Interviewer: The target is a DNA breaking-rejoining protein from Comamonas: MTRFQPMLATAALLSLLTLHLSSISMAQVAFTRPGDYTSSYSGQVTGNGVVQYGLETRPFQRIIVTFNTNNPSSRMNVLKGGSAESLCHGSADSNTCTFLVERGTSYRVMIYLTREAAQRGESARFTLTTEEST

The starting minibinder is: MEIRVLRVEPLPGGFWLVELEYTAPPKDDPEAPDPDDWRVTVTAFLIRNAPTPEAAIRAAVEMLRRFQR

Co-folded model of the target and the binder:
């Protein structure tokens, strides 16, 4: 008794739809030596949207954050934890922030478009790379 | 504040990617953004050495709360 299962065709169509809904963000970690690593986070910001990225840090570590973007109207700010004051600003032309991690302090990166670009409904695809400086 | 988990993904070296969405305060909050200027914040974390995805999520939520006043 042979059964043809139309469910196989339905499963294939669902798989194709899942591929079309692929995530626009990804992260990677690469170890350069025991206990030392670089990380990256790629994503997108659109219009008035803001992306926030929490940094993994150790006290007294010197951190380099590199911002790569396809839209020169995007910006990257590094802030201490809950502070509204930026300790560093980045852009497509000045895309690197370096700082020394303070004890008991957390850090975040905010990525956004300038007001004029946001009002035009622009988008930016970006990559943040975080590494220790020797 | 209402926090939703958008994604949790294991990465090499004992890391997790956790992406959170949090809903901004309601309109009747005087510090809340104007609805016409509303911003949806996606907050991403790399969490190290969590034994389970639930532990990774809890660690990320704790870090997000430290960014709130």
């Amino acid at each position: 008794m042979t059964r043809f299962q139309p469910m196989l065709a339905t499963a294939a169509l669902l798989s194709l739809l899942t591929l079309h809904l692929s995530s626009i963000s990804m992260a990677q970690v690469a170890f350069t030596r025991p206990g030392d690593y670089t990380s990256s986070y790629s994503g997108q910001v659109t219009g008035n949207g803001v992306v926030q990225y929490g940094l993994e840090t150790r006290p007294f570590q010197r951190i380099i954050v590199t911002f790569n973007t396809n839209n020169p109207s995007s910006r990257m700010n590094v802030l201490k934890g809950g502070s509204a004051e930026s300790l560093c600003h980045g852009s497509a032309d000045s895309n690197t922030c370096t700082f020394l991690v303070e004890r008991g302090t957390s850090y975040r990166v905010m990525i956004y478009l300038t007001r004029e670009a946001a009002q035009r409904g622009e988008s930016a695809r970006f990559t943040l790379t975080t590494e220790e400086s020797t | 504040m209402e926090i939703r988990v958008l994604r949790v993904e294991p990465l090499p070296g004992g890391f997790w990617l956790v992406e959170l969405e949090y809903t901004a305060p309601p309109k009747d909050d005087p510090e809340a953004p104007d609805p016409d200027d509303w911003r949806v914040t996606v907050t991403a974390f790399l969490i190290r050495n969590a034994p389970t995805p639930e532990a990774a999520i809890r660690a990320a939520v704790e870090m997000l709360r430290r960014f709130q006043r």

Designer: All structures and mutation effects here come from computer predictions, not measurements.

Interviewer: Take R48Y+F67Q. Binder R48 grazes target F31, Y37 and E56, while helix residue F67 rests against target G54, G81 and R108. What happens?

Designer: Predicted affinity falls sharply, and no reliable pose emerges. Polar glutamine may cover those glycines less well than a flat ring, though either mutation could be responsible.

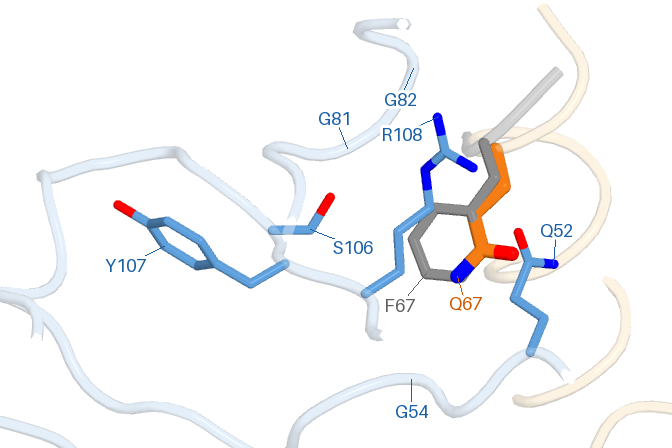
F67Q, overlaid on the earlier pose near target G54, G81 and R108, with the old side chain gray, the new orange and target residues blue. Each close-up shows one of several predicted models, with close polar atoms joined by dashes; some don't hold up in repeat predictions, and the text doesn't count them.

Interviewer: And T41I+T43Y, in the binder's third strand? T41 skims target V50, and T43 hydrogen-bonds to target Q52.

Designer: The pair is predicted to impair binding, so we keep the starting design. Y43 retains the bond and I41 makes only glancing contact, which leaves the drop unexplained.

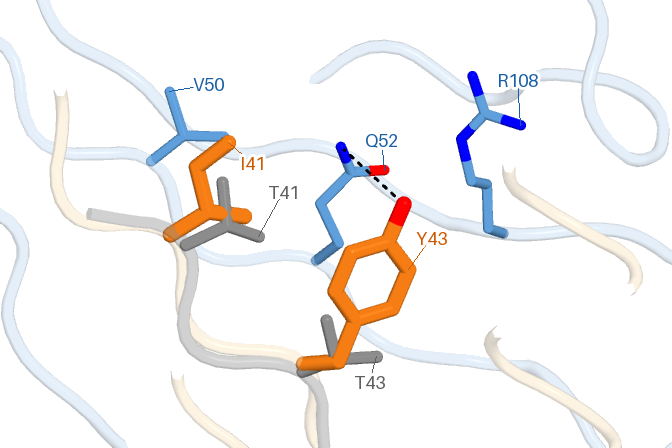
T43Y and T41I beside target V50, Q52 and R108.

Interviewer: L17, in the second strand, lies against target A27 and Y41. How does L17W+T41V fare?

Designer: Predicted affinity falls. W17 reaches target F31, Y41 and Y53, and V41 meets V50, but the binder shifts and its R7 loses hold of target S25. Tryptophan's bulk may displace the first strand.

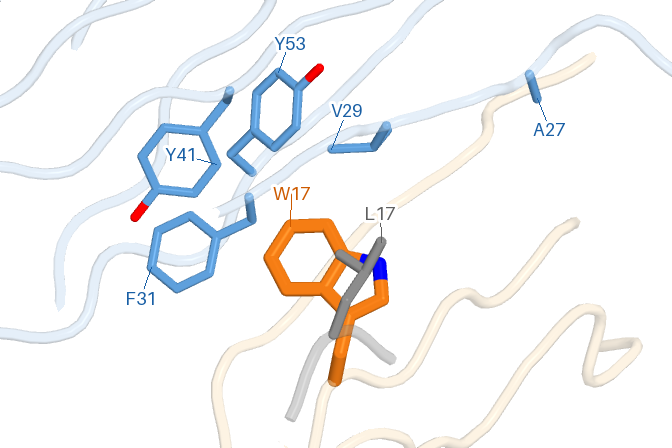
L17W among target A27, F31, Y41 and Y53.

Interviewer: What about F15I+E19Y? In that same second strand, F15 covers target V29, F31 and Y37, and E19 hydrogen-bonds to target S25 and Y41.

Designer: This is predicted to diminish binding greatly, with no dependable pose to inspect. Losing a carboxylate suited to those hydroxyls is one plausible cause.

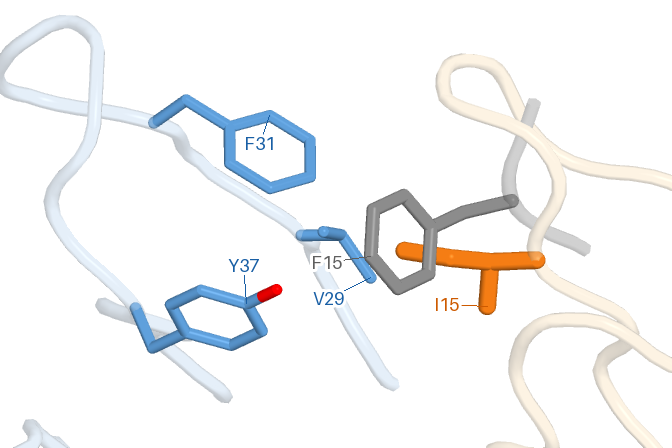
F15I near target V29, F31 and Y37.

Interviewer: Next is A44S+F45H. A44 pairs backbones with target Q52 and G54 and nestles against Y41 and Y53. Binder F45 lies over G54.

Designer: Predicted affinity drops steeply. S44 gains a hydrogen bond to target Y41 as E19 loses its own, and H45 hardly reaches G54. The new hydroxyl may compete with E19, while the smaller ring probably offers less cover.

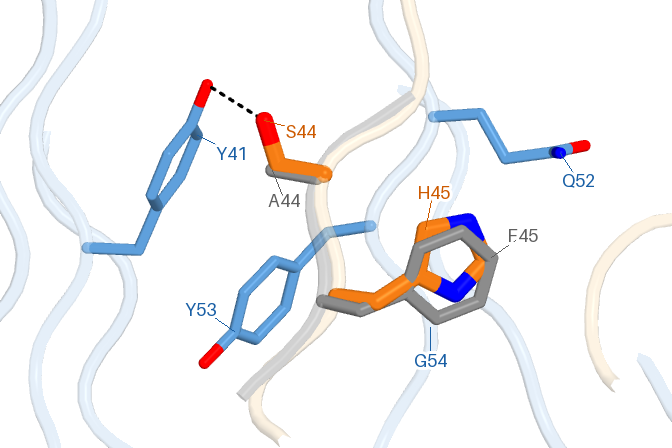
A44S and F45H beside target Y41, Q52, Y53 and G54.

Interviewer: A32P+T43S changes a loop alanine with no stable contact and the threonine bonded to target Q52. The result?

Designer: It is predicted to improve binding and becomes the current lead. The P32 backbone bonds to target R115, S43 keeps Q52, and binder V40 pairs with target V50. Proline may steady the loop and serine may ease strand pairing, but their shares can't be separated.

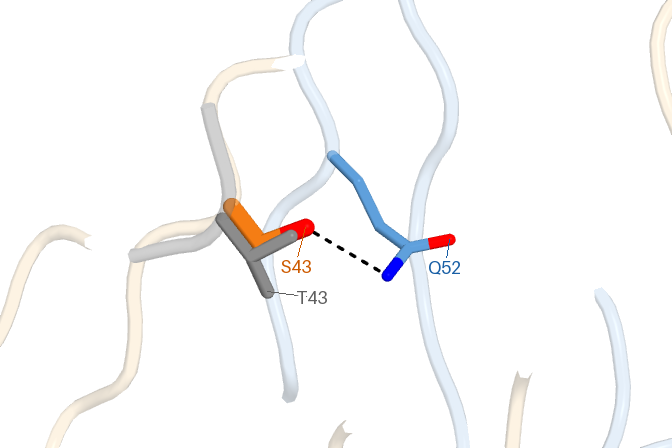
T43S next to target Q52.

Interviewer: On that lead, what does L17R+E31I do? L17 touches target A27 and Y41, and loop residue E31 brushes target T114 and R115.

Designer: A large fall in affinity is predicted. R17 keeps leucine's partners and I31 finds target Y112, but R7 and E19 lose side-chain bonds to target S25. A long, charged residue may unsettle that patch.

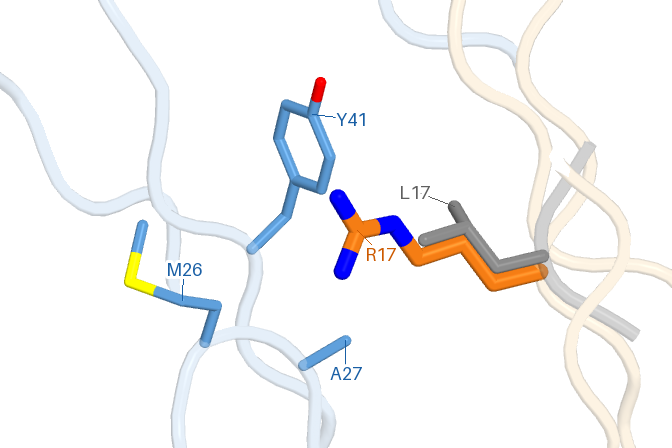
L17R beside target M26, A27 and Y41.

Interviewer: Consider F15S+L64I. F15 spans target V29, F31 and Y37, while L64, in the helix, just reaches target Q52.

Designer: Predicted affinity is about unchanged, and the lead stays. S15 touches only V29, and I64 has no lasting contact. Binder L11 now also meets V29, perhaps compensating, so the ring at 15 seems dispensable here.

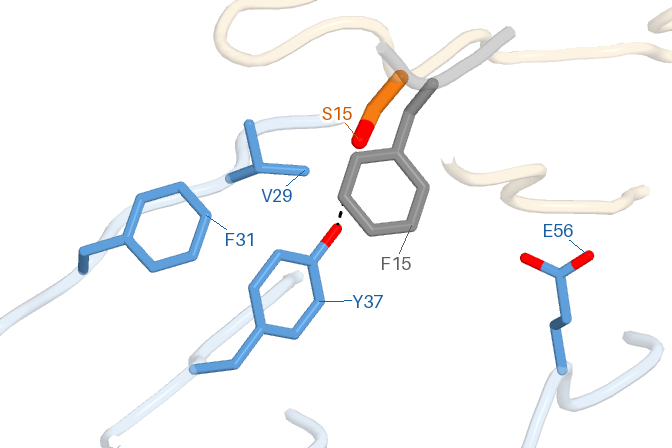
F15S near target V29, F31 and Y37.

Interviewer: And W38Y+S43L? Loop residue W38 grazes target N48, and S43 hydrogen-bonds to target Q52.

Designer: Together they are predicted to diminish binding. Y38 makes no stable contact, and L43 leans on Q52 without a hydrogen bond. That amide probably prefers a small polar partner.

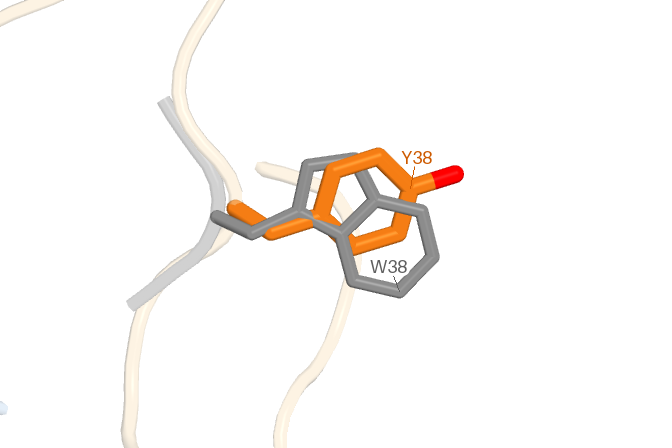
W38Y, with no target residue close enough to draw.

Interviewer: L17F+S43R alters the leucine on target A27 and Y41, plus that serine. How does it do?

Designer: Predicted affinity plunges. Both new residues keep the old partners, but R43 sits close to target R108, the pose moves, and V40 unpairs from target V50. Repulsion between the arginines may contribute, as may the larger ring at 17.

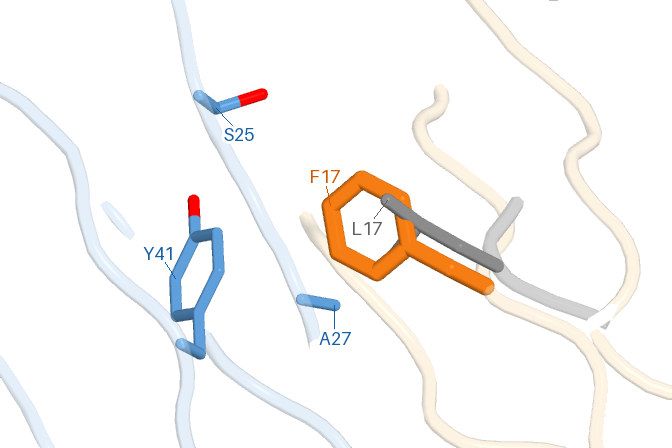
L17F beside target S25, A27 and Y41.

Interviewer: What of F45Y+A59R? F45 covers target G54, and helix residue A59 has no regular contact.

Designer: Predicted affinity rises, making this the current lead. Y45 still covers G54 and adds a hydrogen bond to target Q52, while binder W38 settles against target V50 and Y112. R59 stays clear of the target, so the tyrosine is the likelier contributor, though that is unproven.

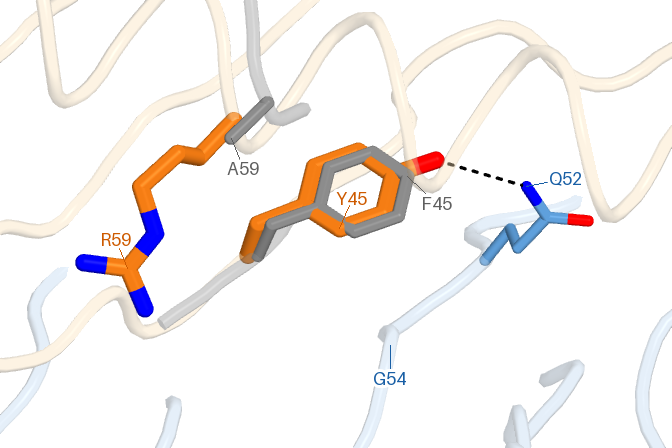
F45Y and A59R, with target Q52 and G54.

Interviewer: Now T41V+L46N. In this lead, T41 hydrogen-bonds to the backbone of target V50, and L46, further along the strand, touches target V29.

Designer: Binding is predicted to hold about level, so neither is kept. V41 rests on V50, and N46 bonds to target Y53. The pose shifts and W38 loses its contacts, so gains and losses may cancel.

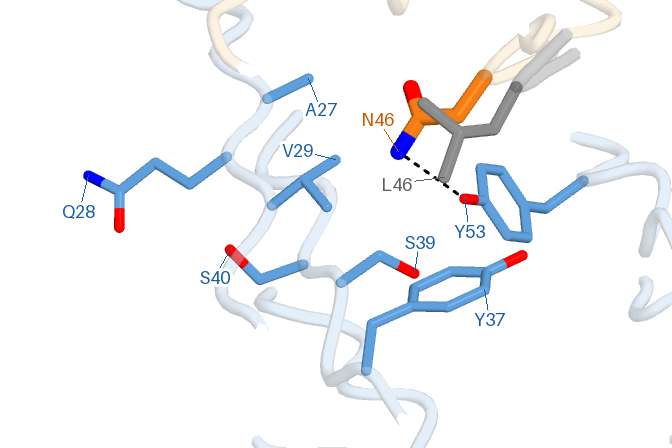
L46N near target V29, S39 and Y53.

Interviewer: L11F+L46Y replaces the first-strand leucine on target A27 and the leucine on target V29. What follows?

Designer: It is predicted to impair binding severely, and the pose is too uncertain to read. The rings may be too large for these sites.

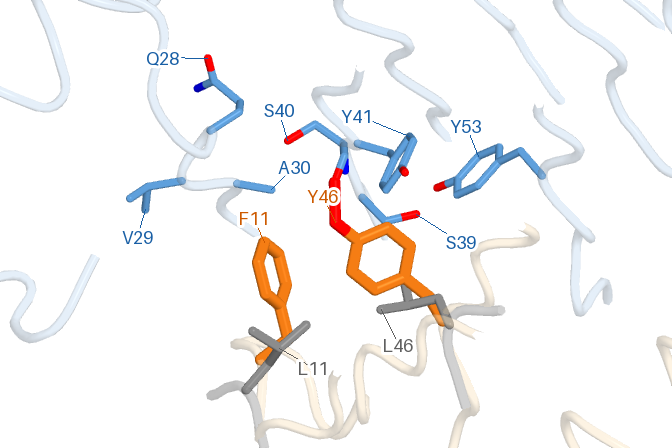
L46Y and L11F near target V29, Y41 and Y53.

Interviewer: Suppose it's L11F+F15L, changing that A27 contact and the ring on target V29, F31 and Y37?

Designer: Again, predicted affinity falls a long way. F11 still touches A27, L15 keeps only V29, and the binder shifts. Since serine was tolerated at 15, I suspect the bulk at 11.

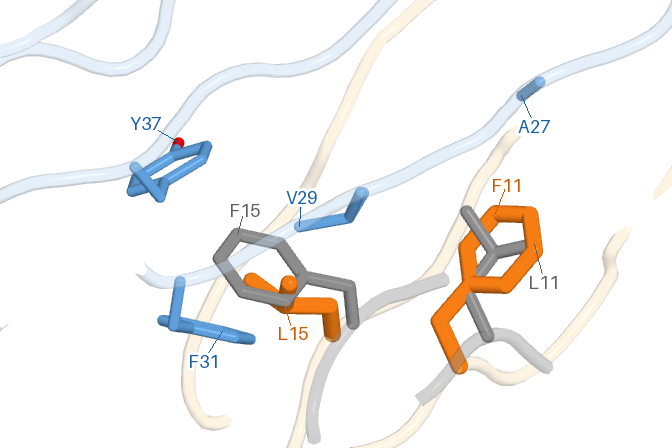
F15L and L11F beside target A27, V29, F31 and Y37.

Interviewer: How about E19L+F67Y? E19 bonds to target S25 and Y41, and F67 sits against target G54, G81, Y107 and R108.

Designer: The pair is predicted to diminish binding substantially. Y67 adds a bond to the Y107 backbone, but L19 merely touches target I24, and in the shifted pose R7 releases S25. Losing the polar anchors probably outweighs the gain.

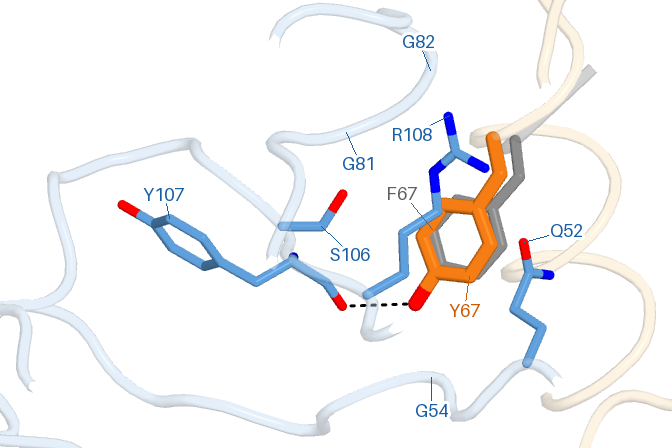
F67Y among target G54, G81, Y107 and R108.

Interviewer: S43A+P53A removes the hydroxyl bonded to target Q52 and a helix proline with no stable contact. Does that matter?

Designer: Predicted affinity falls. A43 scarcely reaches Q52, and A53 stays off the interface. This fits a useful role for the serine hydroxyl, although losing proline could also affect the helix.

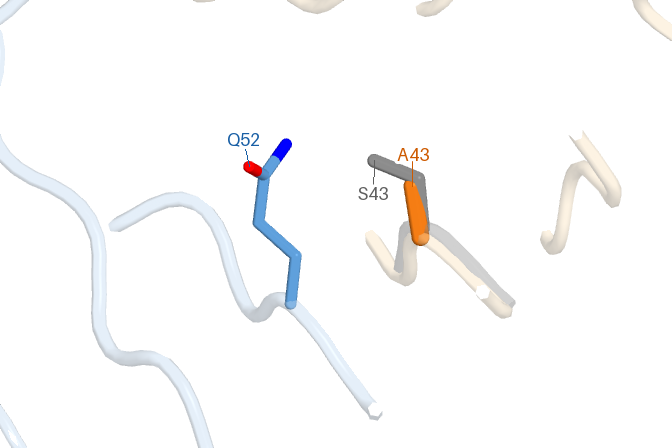
S43A next to target Q52.

Interviewer: And D29M+T41V? Loop residue D29 has no consistent partner, and T41 bonds to the backbone of target V50.

Designer: This is predicted to boost binding and becomes the current lead. M29 lies against target V50 and M110, and V41 against V50. Binder P30 and E31 meet target Y112 as W38 leaves it. Earlier designs with T41V brought no gain, so methionine covering this hydrophobic patch seems important, perhaps together with valine.

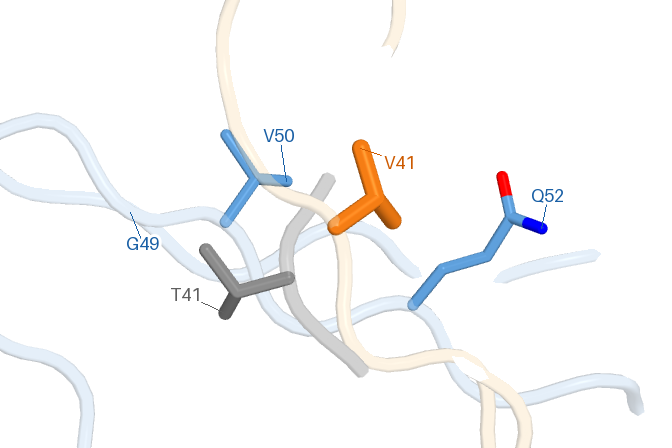
T41V beside target G49, V50 and Q52.

Interviewer: What about P12E+P33T? First-strand P12 has no stable contact. Loop residue P33 touches target N48 and A118, and its backbone bonds to target R115 and Q119.

Designer: Predicted affinity barely moves, so the lead stands. E12 skims target V29, and T33 bonds to N48 and rests on R115, while P32 loses its R115 bond. The loop seems to trade comparable contacts.

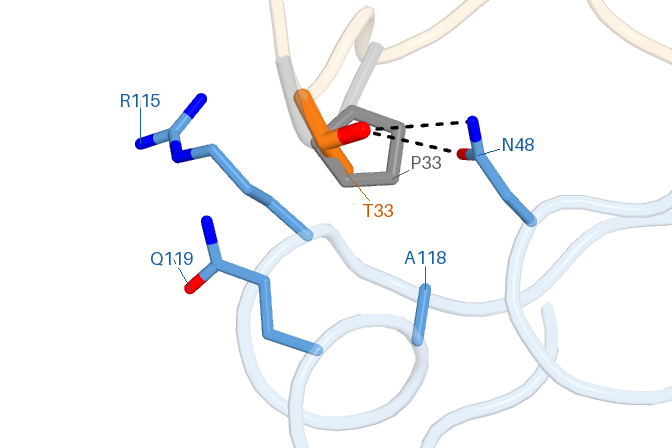
P33T among target N48, R115, A118 and Q119.

Interviewer: Which design is best overall?

Designer: The one carrying D29M+A32P+T41V+T43S+F45Y+A59R. Its interface is confidently modelled, and its predicted affinity is far above the start's.

Its sequence is: MEIRVLRVEPLPGGFWLVELEYTAPPKDMPEPPDPDDWRVVVSAYLIRNAPTPEAAIRRAVEMLRRFQR

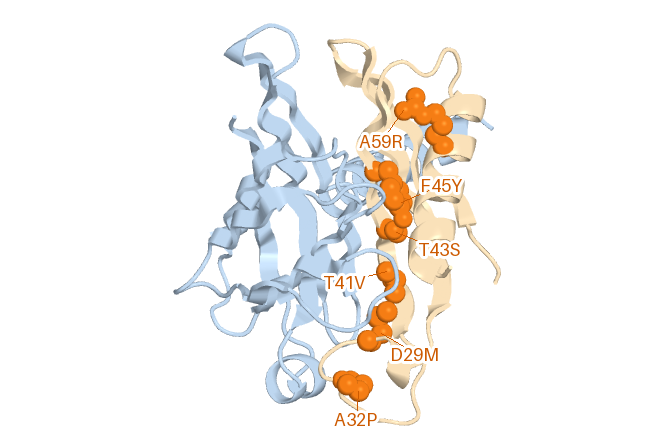
The final complex, with the target pale blue, the binder pale orange and mutated side chains as orange spheres.

Interviewer: So what does this target want from a binder?

Designer: The predictions favor a strand, binder positions 40 to 44, pairing backbones with target V50, Q52 and G54. Along it they favor valine at 41, a small hydroxyl at 43 and alanine at 44. Aromatic rings at 45 and 67 cover target G54, though the Y45 bond to Q52 is absent from the final model.

They also favor binder R7 and E19 bonding to target S25, with moderately sized leucines at 11 and 17 against target A27. In the loop, they favor methionine at 29 on target V50 and M110, and proline at 32 beside target R115. Positions 12, 15, 33 and 46 tolerate some polar replacements.

Mutations came in pairs, so individual effects remain inferences, but the predictions argue against larger side chains at 11, 17 and 43, giving up the carboxylate at 19, and placing positive charge near target R108.